Side-chain swaps in a minibinder against a cation:proton antiporter regulatory subunit

The target is a cation:proton antiporter regulatory subunit from an Actinomycetes bacterium.

Target sequence: MSVHEEELPGIGRKFELVVGKGERIDVVIHHSGRRDLYVFERNAEDPSTVLKFTDDQARRLGAVLSGAYFKPAVVEEIEALIGEFALDWITLTEESPATGRSLAKLQVRKRTQMSVIAIVRTGATITAPDPDEVLRAGDRLVAVGPQQHFNGFLSFMLG

Starting binder sequence: SISEEEFEKLLEKLKNKDVKADDPIDFLMQQIKIMAPDLEKMTDEQFRIYKKHILEKFKAWKERQKKNQ

Predicted structure:
Amino acid sequence: MSVHEEELPGIGRKFELVVGKGERIDVVIHHSGRRDLYVFERNAEDPSTVLKFTDDQARRLGAVLSGAYFKPAVVEEIEALIGEFALDWITLTEESPATGRSLAKLQVRKRTQMSVIAIVRTGATITAPDPDEVLRAGDRLVAVGPQQHFNGFLSFMLG
Amino acid sequence: SISEEEFEKLLEKLKNKDVKADDPIDFLMQQIKIMAPDLEKMTDEQFRIYKKHILEKFKAWKERQKKNQ
């Protein structure tokens, strides 16, 4: 497999890759840093798909495609070794059953076996929140506890 | 949101900070406190990366606790 490269005077550079079963992907990298991606079906002269990326979007896609962003081997190894605990967050909405109530009133730890260790709000992050802290729509709750209980926690807090 | 450069610097801070903790919940809470000022700015994807690094530190901390028993 080879990458064919072509200078586009006044624009940037174009790279072409053959993928799959003869499909082609052309990537135009503009001097500005923007990318245009053209997808050609097998033996097609015109692209079937055109996608436009900012520099940041292209860098994110590249990380995903290369596996660096996902890093599956490292992630899987860590999860297997530490799989007894979940650490994750949820976002409350106006419709969430937990909204408008405190952690104490909900009895979150007793009912879900999960602990809320931080509340992230616009303009503030509350670590080790007081059990009487009232939860609001838009709060992101960082929770920790046994992995098998996380889905129950989600259902209890979000409905 | 924070830039990728700022986020990478925060991850290095996390990796370099040594933390004493009494139990798993305390350990995880202390890791969150290190990053607390920046949590509001993190996207869901940045949090996933941050979480992976916390869990890696957690593994190392658990191994140390095991050796000290």

All structures and binding effects described here are computed, not measured.

The first variant is A36D/F47M/K51L, with the starting binder as the reference. Binder A36 makes a backbone hydrogen bond to target T125, F47 rests against target D88 and W89, and K51 touches L87 while forming a salt bridge with D88. If these swaps are made, the binder is predicted to bind far worse. No reliable bound structure emerges. Losing an aromatic ring and a salt bridge could both matter, but the effects cannot be separated.

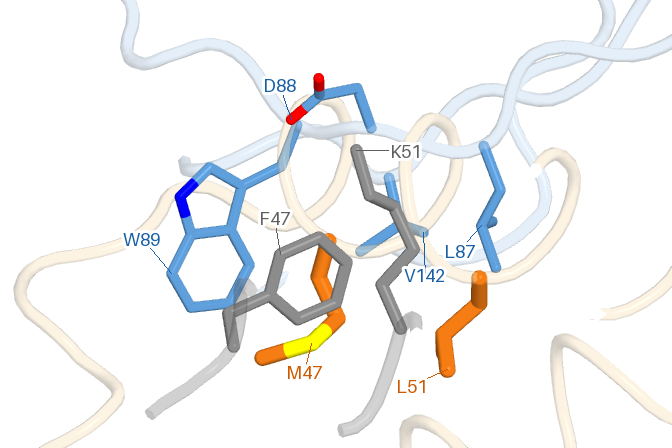
K51L and F47M overlaid on the reference pose, with old side chains gray, new ones orange and target L87, D88, W89 and V142 blue. The close-ups each come from a single predicted structure, whose polar contacts are dashed; the text goes by what most predictions agree on, which may be fewer bonds.

D23S changes a binder loop residue with no lasting target contact. The swap hardly moves predicted binding. Serine also stays clear of the target, which probably explains why the lost charge matters little. The reference is unchanged.

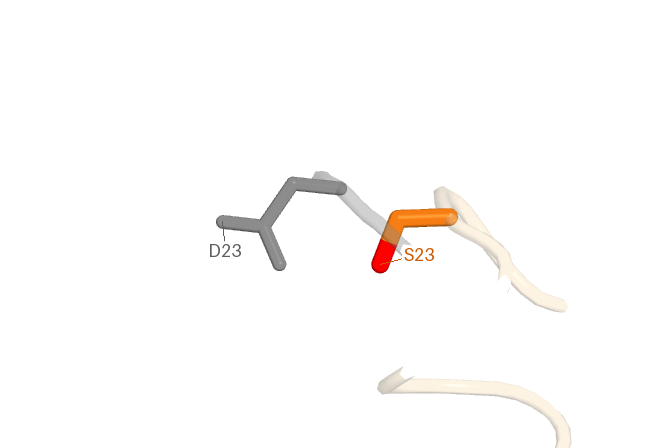
D23S, with no target residue near enough to draw.

I25V/K33Y/F47D alters binder residues that touch target V144, T127 and the D88/W89 pair, respectively. The expected consequence is greatly weakened binding, and the variant is dropped. Its placement on the target is uncertain. Aspartate at 47 would put a negative charge near target D88, a plausible penalty, though either other swap may contribute.

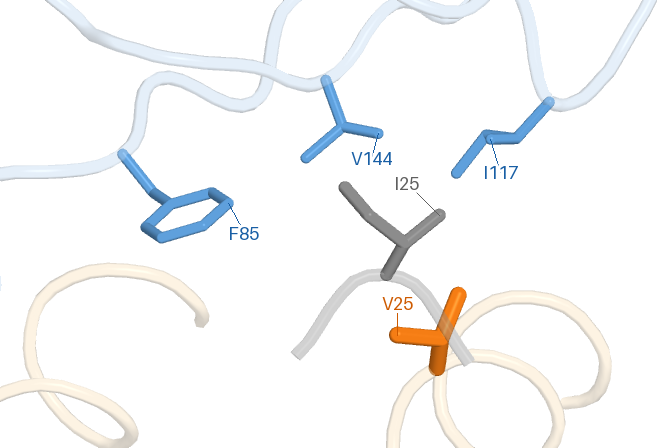
I25V overlaid on the reference pose, near target F85, I117 and V144.

In I32V/M42I/F58Q, the original binder I32 sits against target I117 and V142, the M42 backbone hydrogen-bonds to R140, and F58 meets I82 and F85. Affinity is estimated to be far below that of the reference, which stays. The complex cannot be modelled with confidence. Shortening I32 and making position 58 polar may both erode hydrophobic contact.

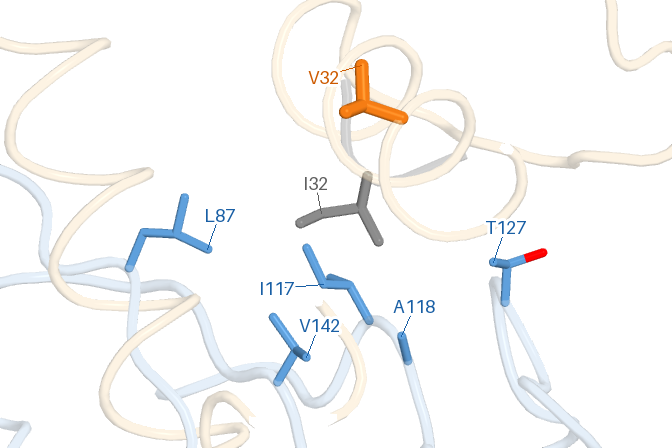
I32V overlaid on the reference pose, among target L87, I117, A118, T127 and V142.

K51R/K66A changes two lysines in the binder's third helix: K51, beside target L87 and D88, and K66, which has no steady partner. Predicted binding moves upward, and this variant becomes the reference. R51 keeps the L87 contact and D88 salt bridge and adds a hydrogen bond to the L87 backbone, while A66 remains off the interface. Arginine's broad, charged tip may suit this site, but neither swap is tested alone.

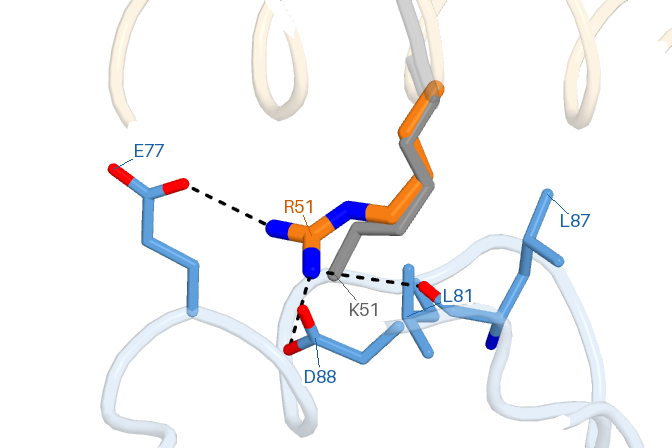
K51R, with the old binder overlaid on the new pose, near target E77, L81, L87 and D88.

F47L/L55F exchanges residue types within that helix, where binder F47 meets target D88 and W89, and L55 now meets L81 and L87. The computed verdict is sharply reduced binding, so neither swap is kept. L47 touches target W89 and R140 but leaves D88, and F55 retains only L87. Small gains elsewhere, such as binder I25 reaching target F85, do not appear to compensate. Leucine may be a poor substitute for a flat ring beside tryptophan, although F55 could share the blame.

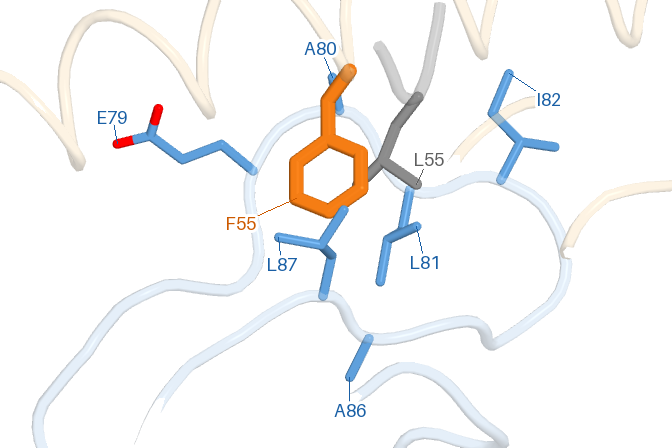
L55F near target E79, A80, L81, I82, A86 and L87.

R51K/L55I/F58L involves binder R51, bonded to target L87 and D88, along with L55 against L81 and L87, and F58 against F85. With these swaps, the binder is expected to bind worse, and the reference stands. K51 reproduces arginine's contacts, so the backbone hydrogen bond is not unique to arginine. I55 only grazes target F85 and L87, and L58 loses steady contact. Thinner hydrophobic packing is the likelier cause, even though binder I25 picks up target F85.

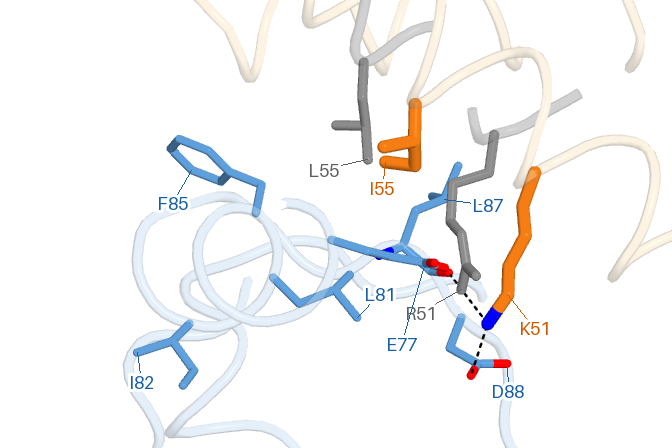
R51K and L55I near target E77, L81, I82, F85, L87 and D88.

K33L replaces a lysine in the binder's second helix that lies against target T127. The swap impairs predicted binding and is set aside. Leucine still touches T127, so the contacts do not explain the loss. A flexible, charged side chain may simply suit this polar neighbor better.

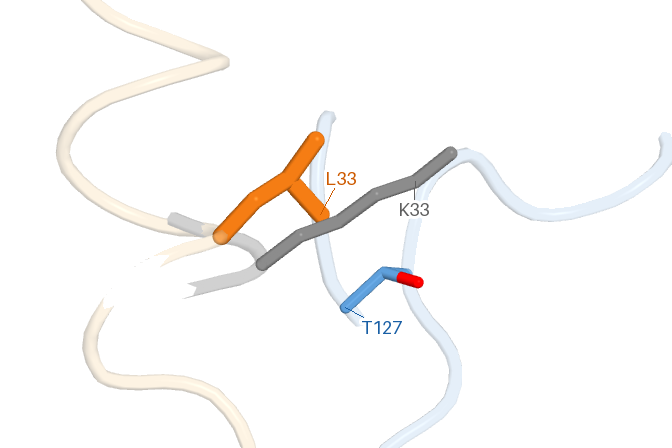
K33L beside target T127.

A60I enlarges a third-helix binder residue that makes no regular target contact. The modelled consequence is essentially preserved binding. Isoleucine finds no partner either, so its extra bulk presumably goes unused. A60 is retained.

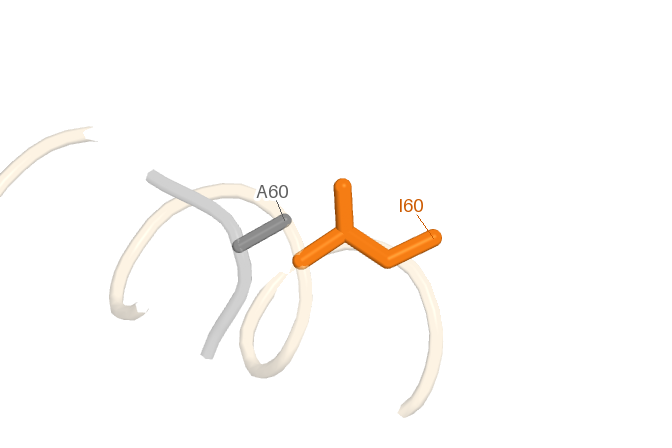
A60I, with no target residue within drawing range.

L28F changes a second-helix binder residue lying against target F85 and V144. This variant's affinity is estimated to exceed that of the reference, which it replaces. F28 holds those contacts and also reaches target L87. The larger ring probably covers this hydrophobic stretch of the target's strands more fully, and as a lone swap it can take the credit.

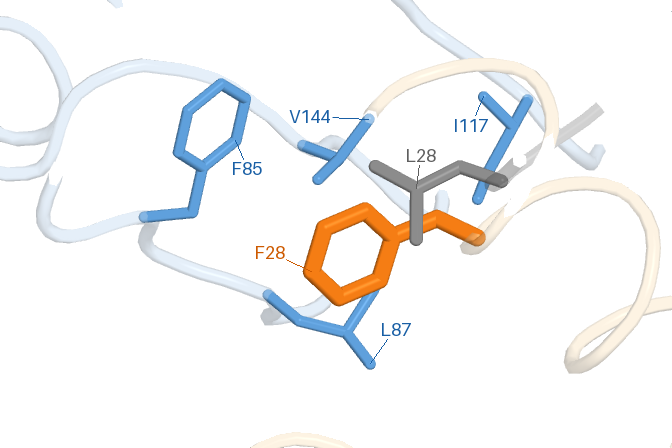
L28F among target F85, L87, I117 and V144.

In E40Y/T43L, the outgoing binder E40 touches target V120 and T122, hydrogen-bonds to the G123 backbone, and uses its own backbone to bond with R140. Binder T43 only brushes target W89. Predicted binding moves steeply downward, and the variant is discarded. No dependable pose is found. A bulky tyrosine may disrupt the polar fit at the target loop, though T43L may also play a part.

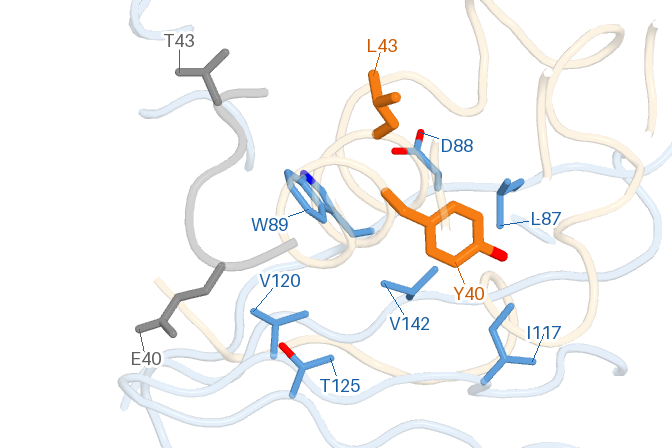
E40Y and T43L overlaid on the reference pose, near target L87, D88, W89, I117, V120, T125 and V142.

V19T/K20N/Q31F changes two binder loop residues and one in the second helix, none in steady contact with the target. The predicted verdict is improved binding, and all three swaps enter the reference. The new residues make no steady contact either, leaving the gain unexplained. An effect on the binder's own fold is possible.

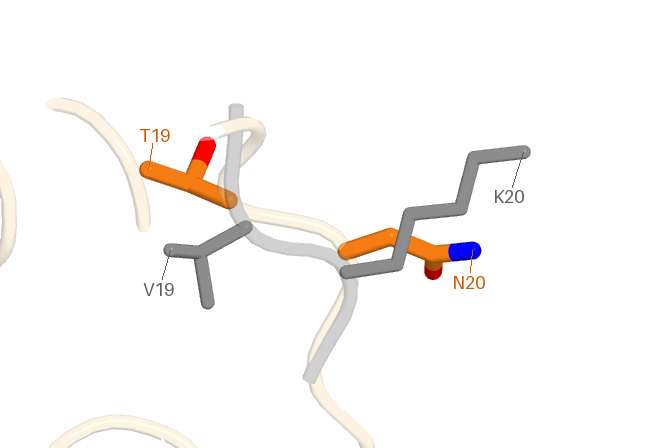
V19T and K20N, with no target residue close enough to show.

M29S/L39I/R51Y replaces binder M29, against target I117 and A128; L39, which touches V120 and makes a backbone hydrogen bond to R140; and R51, the partner of L87 and D88. If all three are made, the binder is predicted to bind much worse, so the reference remains. No trustworthy complex results. Serine offers little hydrophobic surface, isoleucine branches closer to the backbone, and tyrosine cannot form a salt bridge. Any of these might be responsible.

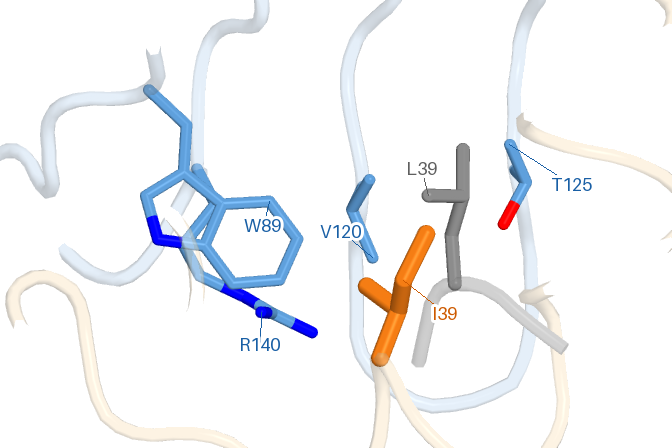
L39I overlaid on the reference pose, near target W89, V120, T125 and R140.

I54V trims one carbon from a third-helix binder residue touching target L87. The swap weakens computed binding and is not adopted. Valine still reaches L87, but probably fits against it less snugly.

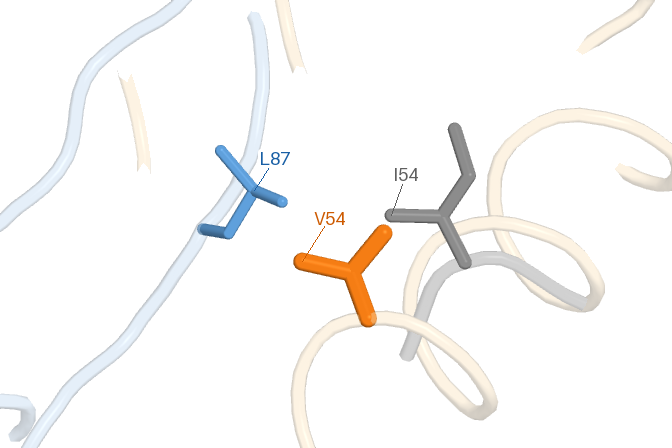
I54V beside target L87.

F47V removes the binder ring that rests on target D88 and W89. The predicted consequence is much weaker binding, and F47 stays. V47 touches only W89, and binder M35, L39 and R51 come into contact with that tryptophan. Meanwhile binder M42 and D44 lose their hold on it, and the E40 backbone loses its bond to target R140. This isolated swap suggests that the ring organizes the surrounding interface, consistent with the predicted losses in every other variant replacing F47.

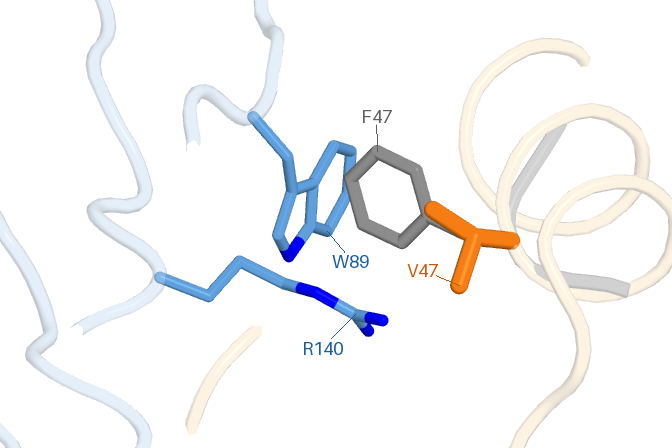
F47V, with the old binder overlaid on the new pose, near target W89 and R140.

F28Y/M42I alters binder F28, against target F85, L87 and V144, and M42, which touches W89 and makes a backbone hydrogen bond to R140. Affinity is estimated to fall far below that of the reference, and the variant is rejected. Y28 keeps the ring's contacts, adds target A86 and hydrogen-bonds to the F85 backbone. I42, however, leaves W89 and only skims R140. Binder L39 and E40 also lose their backbone bonds to R140, and I54 leaves target L87, despite some new packing by I25, I32 and L55. Branching at 42 may distort the binder loop, or the tyrosine hydroxyl may shift the pose.

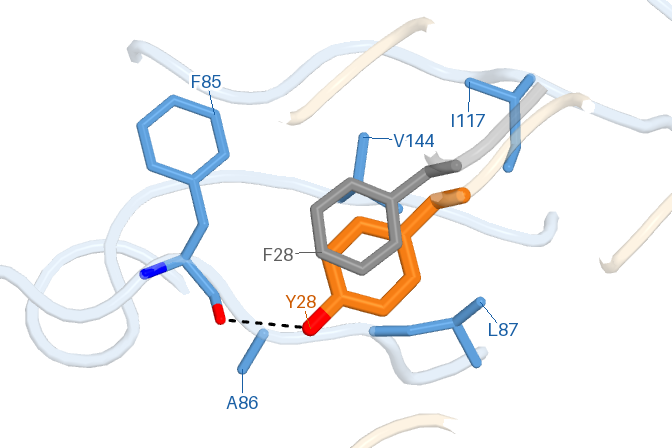
F28Y among target F85, A86, L87, I117 and V144.

The best design overall carries V19T/K20N/L28F/Q31F/K51R/K66A. It is predicted to bind far better than the starting binder, with a confidently modelled interface.

Final binder sequence: SISEEEFEKLLEKLKNKDTNADDPIDFFMQFIKIMAPDLEKMTDEQFRIYRKHILEKFKAWKERQAKNQ

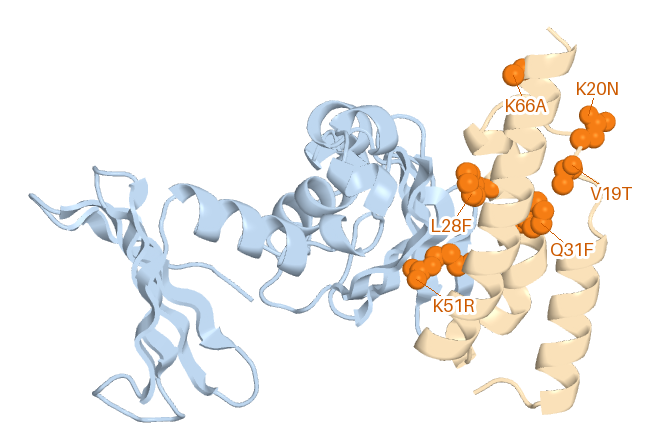
The final complex, with the target pale blue, the binder pale orange and side chains that differ from the start as orange spheres.

The predictions favor a binder that covers the target's hydrophobic strands with well-filled nonpolar side chains. Single swaps support phenylalanine at binder 28 against target F85, L87 and V144, phenylalanine at 47 against D88 and W89, and isoleucine at 54 against L87. Binder P24 and F58 cover target F85, while M29 and I32 cover the area around I117, though their individual contributions are untested.

Among polar contacts, the predictions favor lysine over leucine at binder 33 beside target T127 and, less directly, a positive residue at 51 facing target D88. The best design also keeps hydrogen bonds from binder D44 to target W89, from E40 to G123, and from the backbones of L39, E40 and M42 to R140. The changes to avoid are removing the ring at 47, shrinking hydrophobic contact residues and, more tentatively, disturbing the binder segment that holds target R140, even when a new hydrogen bond appears elsewhere.